The target is an arginyl tRNA synthetase N-terminal domain-containing protein from Altarchaeum. Its site combines an acidic loop, neighboring strands and a helical patch of aromatic and lysine side chains.

Target sequence: MQELRNLTKMLSNIKTRILSELRKFDKNASCEFSEHCDFTSTLAFKLAKKQNKNPANIAEEIVHKISYDLKDAVKVKAVNGYLNFYLTDKFYSEILPEIPDFKFEKQEKII

Starting antibody Fv: VH: QVQLVQSGAEVKKPGASVKVSCKAFGYTFTDNSLHWVRQAPGQGLEWVGWISPIRGRKNYAQKFQGRVTMTRDTSISTAYMELSRLRSDDTAVYYCARLQSDLHVLDIWGQGTMVTVSS VL: DIQMTQSPSSVSASVGDRVTIACRASESDSFLFNWYQQRPGKAPQLLIYALYMLQSGVPSRFSGSGSGTDFTLTINSLQPEDFATYYCQQKSGFTITFGGGTKLEIK

This is the structural model for those sequences.
Amino acid sequence: MQELRNLTKMLSNIKTRILSELRKFDKNASCEFSEHCDFTSTLAFKLAKKQNKNPANIAEEIVHKISYDLKDAVKVKAVNGYLNFYLTDKFYSEILPEIPDFKFEKQEKII
Amino acid sequence: QVQLVQSGAEVKKPGASVKVSCKAFGYTFTDNSLHWVRQAPGQGLEWVGWISPIRGRKNYAQKFQGRVTMTRDTSISTAYMELSRLRSDDTAVYYCARLQSDLHVLDIWGQGTMVTVSS
Amino acid sequence: DIQMTQSPSSVSASVGDRVTIACRASESDSFLFNWYQQRPGKAPQLLIYALYMLQSGVPSRFSGSGSGTDFTLTINSLQPEDFATYYCQQKSGFTITFGGGTKLEIK
């Protein structure tokens, strides 16, 4: 029980850090859980529509600006305008083995 | 070419179960989740649930909780949906669809499996 | 679960017409919103993703728009191949919800 409470608190803190970075661009920015990445955001599509720009280009700019401050917890990728967030292997190796039924799935990627 | 190929049509009596298969071709089966969507004759699309092939994690729409079971066999790149305690209003075409993981869209759909439930 | 109200349920139109289809979501806080086209006897096909982005191969006469909880699909200058059923779809976390569909028929 205490380990599950700790995991929930750590995930909430990570989501809060992600939102803090995204909200530098739009204070109403959001992110949500997904099946194959841990969080996703459509912020770049919203900004691109307002600025009449290509959402893929906006997403790459955002990734460049926010990746360093998040790199200890998440890897950030731009994919066709989506902002996808993947919890680092360090997080998975330290946390996930203690709670095998948690809904997060780590997706194997070729880098 | 990327495609999903489903098992053939089924005719069942009320109270029986049906198990529909969905075999993936042309992509790494474990990279994407599979969603099941059904469509009663002349009606709209209804989401049934999803399964992740790599760990077998799954969620079902509330309407189907307790009656649906989704499984997979990664060795043959195949997902399954089993619906139990069938009723006449379960008569529908059942689709499997790939959620393209990086785009969050149902980009590849199976051809559909007609399941008819009649006395 | 999110509820989606799609309107109209059917519409009759002529080739060359402009048609607008609406969806209203009970909740919305993202652009994880898509449109699908379904021709008779066929599986649905992705038409528009991320609210307004055309899928590869989709003609420019299709457009998507919306904000908050209100979303629209517009078809300019209808062609014979556009007579089909259209579904809006929203994804929230792992959950997918479809609208009730709009059947577009030739007048």

All structures and outcomes here reflect a computational model's view of the interface, and none is an experimental measurement. Binder residues carry H: (heavy) or L: (light), target residues have no prefix, and numbering is sequential along each chain.

In the starting design, H:His35, H:Trp50, L:Lys91 and L:Phe94 surround Glu35 of the acidic loop. H:His104 hydrogen-bonds to Ser34, Thr40 and Asn84, while CDR-L1 and CDR-L2 cover the helical Phe45. Each mutant is compared with its parent, the best design so far.

## Mutant 1

With H:Asp102Ser and L:Ala50Phe, predicted affinity falls sharply. In the parent, the CDR-H3 aspartate rests against Val79 and the CDR-L2 alanine against Phe45. A bulky ring may crowd Phase45's surroundings, but the mutant has no reliable pose to show this.

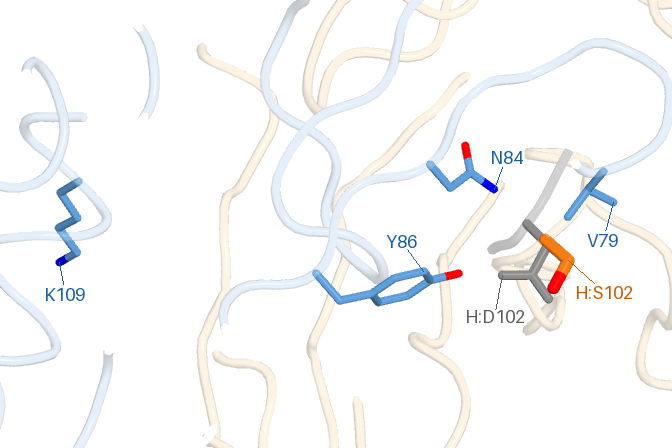
H:Asp102Ser, with the old side chain gray, the new one orange, and target residues Val79, Asn84 and Tyr86 blue. Each close-up shows one of several predicted models, with close polar atoms joined by dashes; some don't hold up in repeat predictions, and the text doesn't count them.

## Mutant 2

H:Arg55Ser with L:Tyr52Asp ranks far lower. The arginine originally meets Glu105, while the tyrosine lies against Phe45 and Lys49 and hydrogen-bonds to the Phe45 backbone. Shorter side chains plausibly forfeit these contacts, although the new arrangement is uncertain.

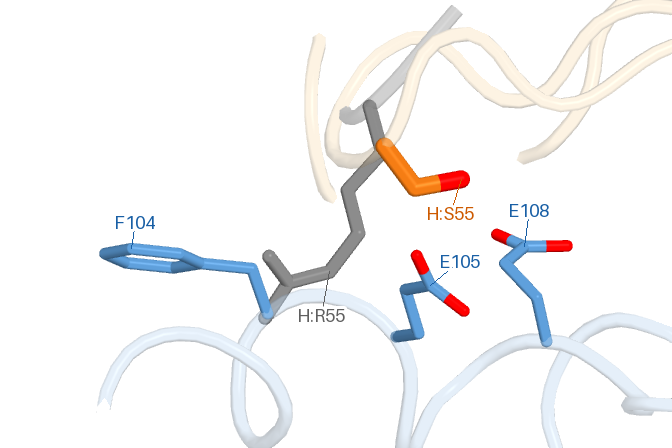
H:Arg55Ser with Phe104, Glu105 and Glu108.

## Mutant 3

H:Leu99Phe and L:Ala50Ser are together computed to be strongly unfavorable. The parent's CDR-H3 leucine only grazes Glu35, and its alanine contacts Phe45. Added bulk by the loop or a hydroxyl beside the ring could be responsible; the complex is too uncertain to tell.

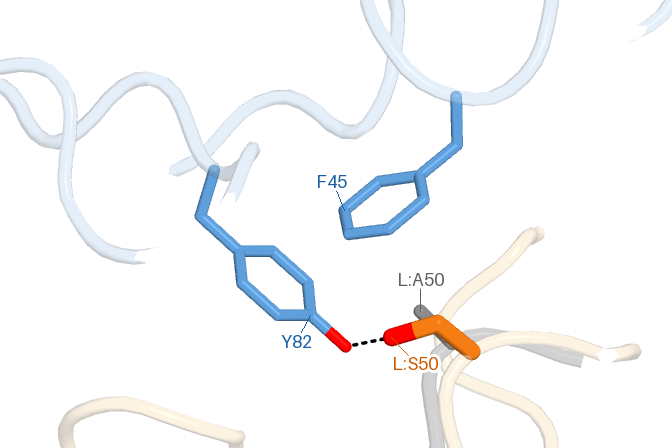
L:Ala50Ser with Phe45 and Tyr82.

## Mutant 4

Combining H:Ser101Leu and L:Gly93Tyr is predicted to diminish binding greatly. The serine sits against His36, and the CDR-L3 glycine bonds to Glu32 through its backbone. Both replacements demand more room, a possible reason why the binder cannot be placed reliably.

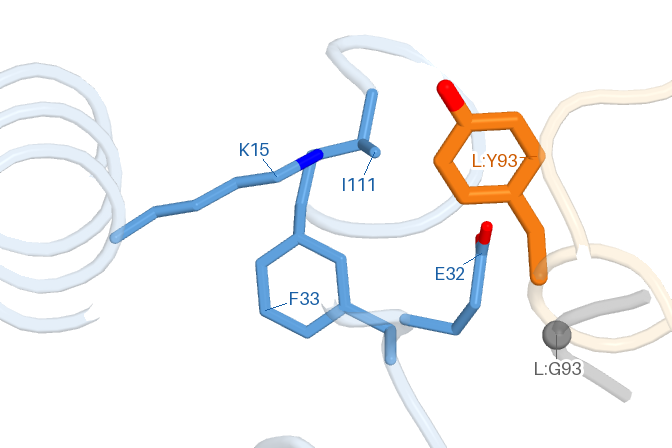
L:Gly93Tyr with Lys15, Glu32 and Phe33.

## Mutant 5

After L:Met53Lys and L:Phe94Leu, predicted affinity decreases. The methionine offers Phe45 and Pro55 a nonpolar partner, and the phenylalanine lies along Ser34 and Glu35. A charge may suit the former patch poorly, though no dependable structure supports this inference.

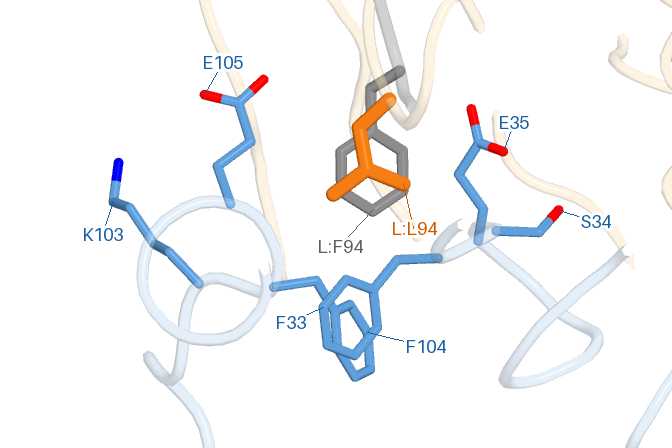
L:Phe94Leu with Phe33, Ser34 and Glu35.

## Mutant 6

The mutant carrying H:Asn59Tyr and L:Gly93Met ranks lower. The CDR-H2 asparagine has no stable target contact, so disturbance of the glycine's backbone bond to Glu32 is one possible cause. The new contacts remain unresolved.

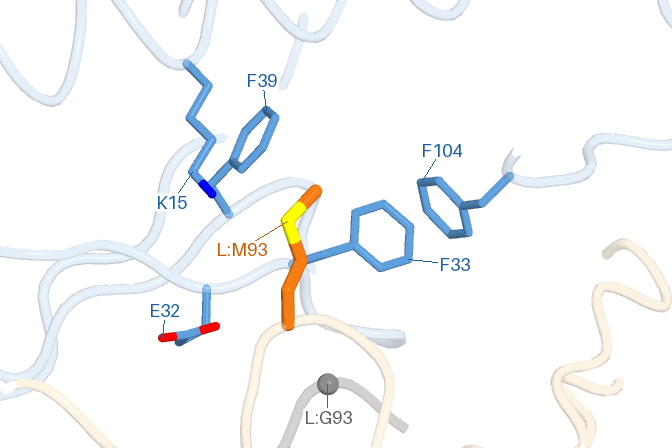
L:Gly93Met with Glu32, Phe33 and Phe39.

## Mutant 7

H:Asp102Asn plus L:Tyr52Gly makes predicted affinity fall steeply. The first removes a charge beside Val79; the second deletes the side chain that engages Phe45 and Lys49. Either loss may matter, and the modelled placement is too doubtful to separate them.

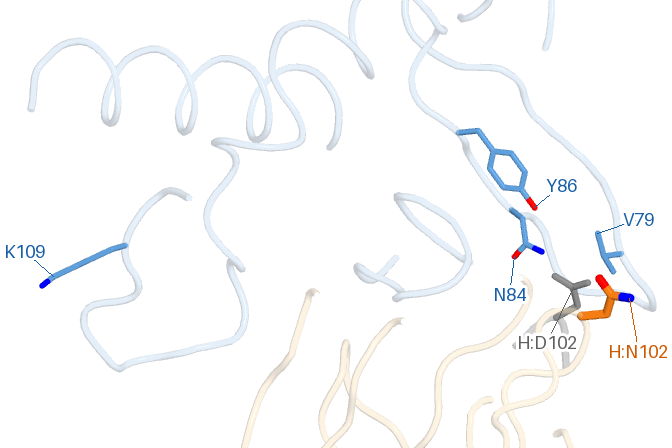
H:Asp102Asn with Val79, Asn84 and Lys109.

## Mutant 8

With H:Asp31Pro and L:Gly93Asn, predicted affinity rises. The CDR-H1 proline keeps the backbone bond to His36, which also gains a hydrogen bond from H:Ser33. The asparagine preserves the backbone bond to Glu32, and now contacts Phe33 and hydrogen-bonds to its backbone. A compact amide may fit this loop edge better than the larger tyrosine or methionine, although its contribution is not isolated. Both mutations are carried forward.

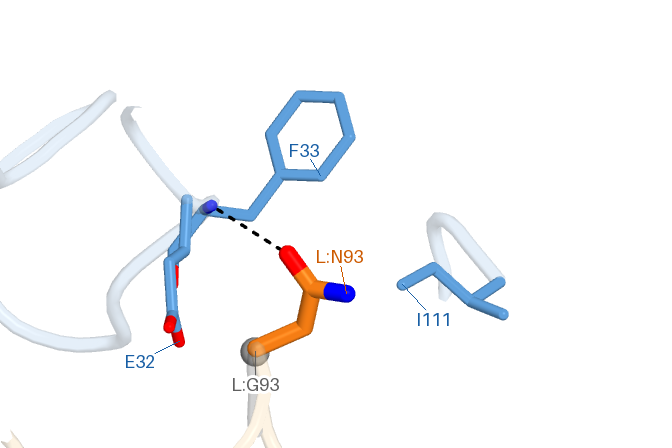
L:Gly93Asn with Glu32, Phe33 and Ile111.

## Mutant 9

H:Lys58Thr and L:Phe94Gly leave predicted affinity about level, and the parent is retained. Neither residue at H:58 steadily contacts the target. Glycine gives up most of the ring's contact with Phe33, Ser34 and Glu35, and L:Asn93 no longer nestles against Phe33. The contacts do not explain why these losses are tolerated.

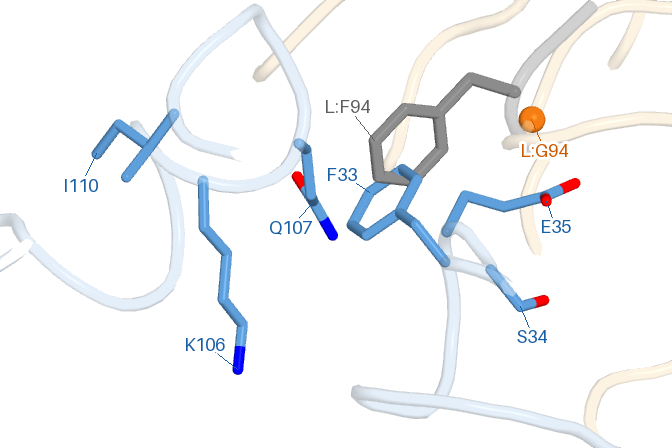
L:Phe94Gly with Phe33, Ser34 and Glu35.

## Mutant 10

The CDR-H3 pair H:Leu99Tyr and H:Ser101Ala is computed to be unfavorable. Tyrosine retains leucine's Glu35 contact and backbone bond to His36, and additionally leans on His36. Alanine meets His36 as serine does. No contact is lost, so the cause is unclear.

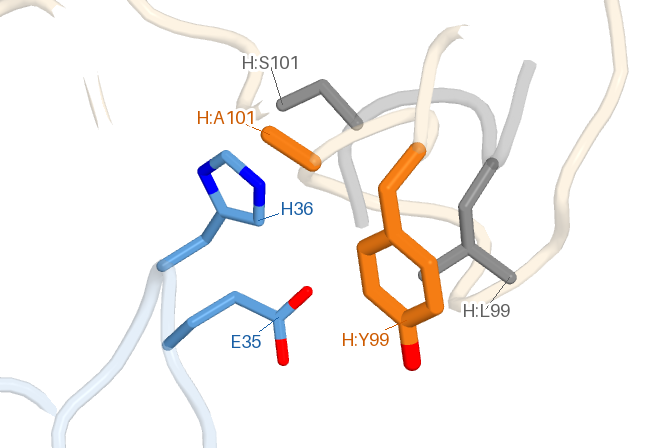
H:Leu99Tyr and H:Ser101Ala with Glu35 and His36.

## Mutant 11

H:Trp50Ile with L:Phe31Trp ranks about the same as the parent and is not kept. Isoleucine still contacts Glu35. The CDR-L1 tryptophan extends beyond Thr42, Phe45 and Lys46 to Lys49, but loses the backbone bond to Thr42. The H:Ser33 backbone bond to His36 and the H:His35 bond to Glu35 also disappear, perhaps offsetting the wider coverage.

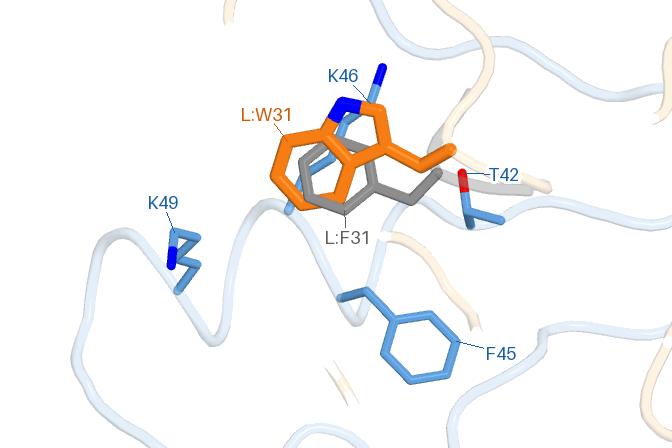
L:Phe31Trp with Thr42, Phe45, Lys46 and Lys49.

## Mutant 12

Together, H:Asn32Ser and H:Arg57Phe are predicted to diminish binding. Serine, like asparagine, only brushes His36. The CDR-H2 arginine skims Glu35 and Phe104, whereas phenylalanine engages Leu4 and Phe102. H:Trp50 and L:Phe94 also reach Leu4, but L:Phe94 leaves Glu35, and H:Ser33 trades its backbone bond to His36 for contact with Glu35. The new hydrophobic contacts apparently fail to compensate for the altered hold on the loop.

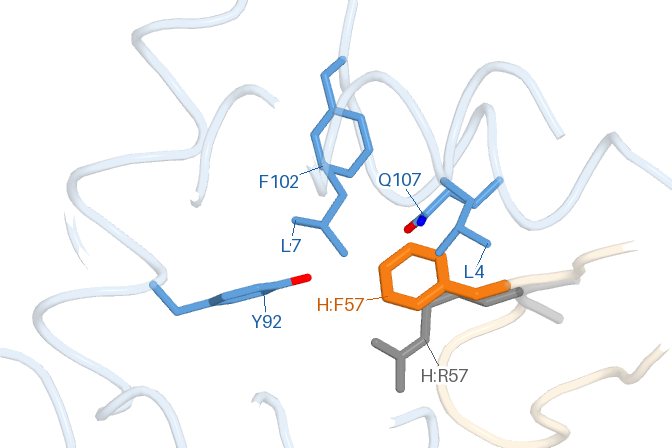
H:Arg57Phe with Leu4, Leu7 and Phe102, the old binder superimposed on the new pose.

## Mutant 13

On introducing H:Leu99Lys and L:Asn93Lys, predicted affinity decreases. H:Lys99 keeps leucine's contacts and adds a salt bridge to Glu35, but L:Lys93 loses asparagine's hydrogen bonds to Glu32 and Phe33. CDR-L1 also sheds contacts with Glu32, Thr42 and Tyr82. Complementary charge seems a poor substitute for well-placed hydrogen bonds here.

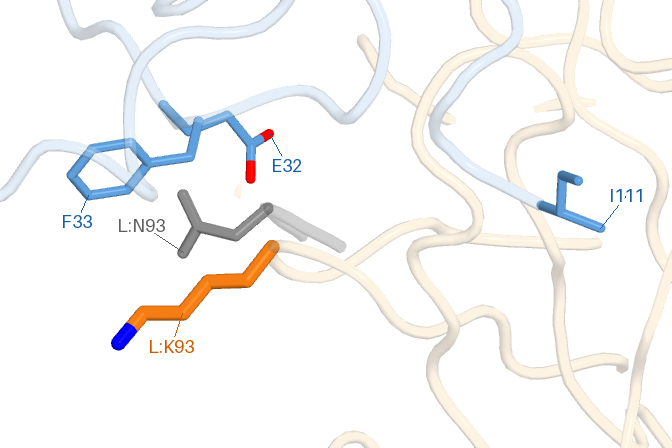
L:Asn93Lys with Glu32, Phe33 and Ile111.

## Mutant 14

L:Leu32Phe and L:Ile96Trp are jointly predicted to boost binding. Phenylalanine keeps leucine's contacts with Thr42 and Tyr82 and adds Glu32 and Thr40, suggesting that a broad ring fills this surface better. Tryptophan lightly touches Glu35, where isoleucine has no stable contact. L:Lys91 gains a salt bridge to Glu32 and a bond to the Phe33 backbone, and L:Asn93 reaches Glu108, although CDR-H1 loses its hydrogen bonds to His36. This mutant becomes the parent.

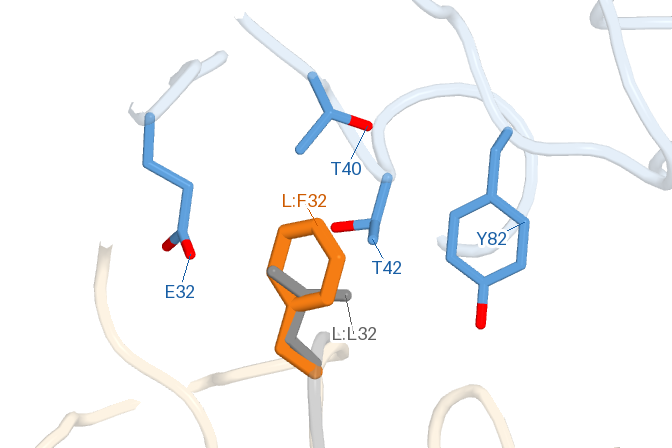
L:Leu32Phe with Glu32, Thr40, Thr42 and Tyr82.

## Mutant 15

H:Trp50Lys combined with L:Phe94Asn ranks much lower. Lysine stays against Glu35 and forms a salt bridge with it. Asparagine, however, largely abandons the phenylalanine's contacts with Phe33, Ser34, Gln107 and Glu108. Hydrogen bonds from H:His104 to Asn84, and from L:Lys91 and L:Asn93 to Phe33, also vanish. Since glycine at L:94 is tolerated in an earlier parent, the cost of burying lysine may contribute.

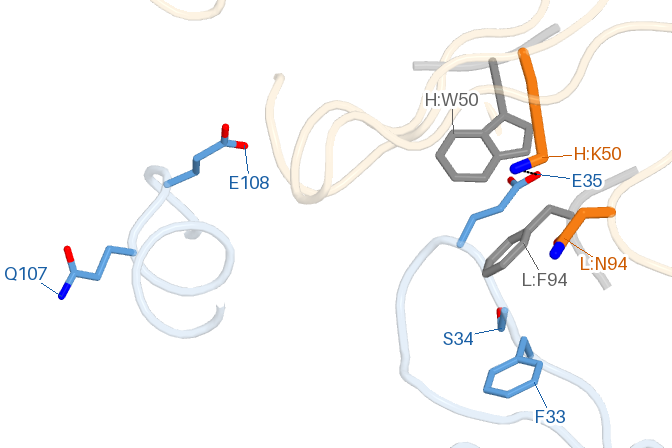
L:Phe94Asn and H:Trp50Lys with Phe33, Ser34, Glu35 and Glu108.

## Mutant 16

With H:His104Tyr and L:Ser92Arg, predicted affinity increases. Tyrosine preserves histidine's hydrogen bonds to Ser34, Thr40 and Asn84, and extends its packing from Thr40 and Tyr82 to Ser34 and His36. The larger polar ring plausibly fills the space between loop and strands more fully. Arginine, like serine, only grazes Glu32, though a contribution cannot be excluded. H:Ser33 and L:Trp96 gain hydrogen bonds to Glu35, while L:Asn93 leaves Glu108. Both mutations are kept.

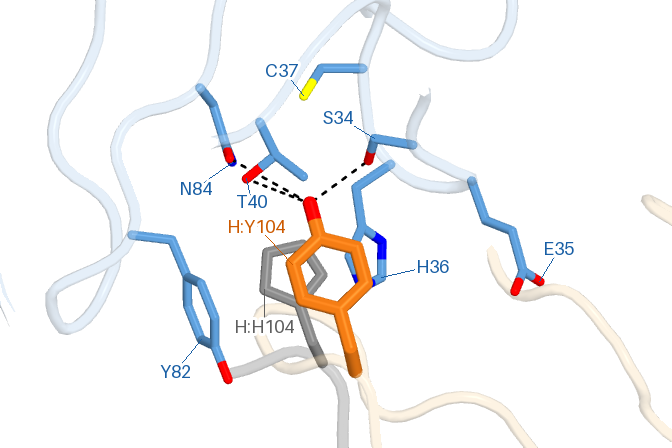
H:His104Tyr with Ser34, His36, Thr40, Tyr82 and Asn84.

## Final design and target preferences

Mutant 16 is the best overall and ranks far higher than the start. It carries H:Asp31Pro, H:His104Tyr, L:Leu32Phe, L:Ser92Arg, L:Gly93Asn and L:Ile96Trp.

Final sequence: VH: QVQLVQSGAEVKKPGASVKVSCKAFGYTFTPNSLHWVRQAPGQGLEWVGWISPIRGRKNYAQKFQGRVTMTRDTSISTAYMELSRLRSDDTAVYYCARLQSDLYVLDIWGQGTMVTVSS VL: DIQMTQSPSSVSASVGDRVTIACRASESDSFFFNWYQQRPGKAPQLLIYALYMLQSGVPSRFSGSGSGTDFTLTINSLQPEDFATYYCQQKRNFTWTFGGGTKLEIK

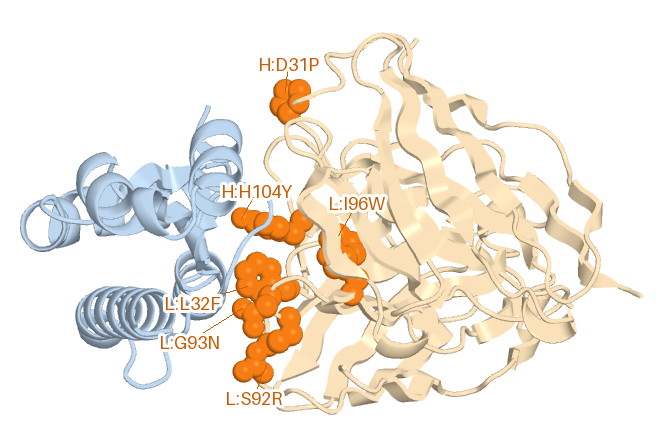
The final complex, with the target pale blue, the binder pale orange and side chains that differ from the start as orange spheres.

Because the mutations come in pairs, preferences at single positions are inferences. Along the loop from Glu32 to His36, the predictions favor hydrogen-bonding partners: a compact amide at L:93, lysine at L:91, and H:Ser33, H:His35 and L:Trp96 around Glu35. Over Thr40 and Tyr82, they favor aromatic rings, with phenylalanine at L:32 and hydrogen-bonding tyrosine at H:104. Around Phe45, they support retaining aromatics at L:31 and L:52, small alanine at L:50 and nonpolar methionine at L:53.

The predictions argue against long or bulky side chains at L:93, loss of the L:Tyr52 ring, and the tested replacements of H:Leu99, H:Ser101 and H:Asp102. New lysines beside Glu35 appear only in lower-ranking mutants despite forming salt bridges. The favored designs instead extend their packing while keeping the hydrogen bonds to Glu32, Phe33, Ser34, Thr40 and Asn84.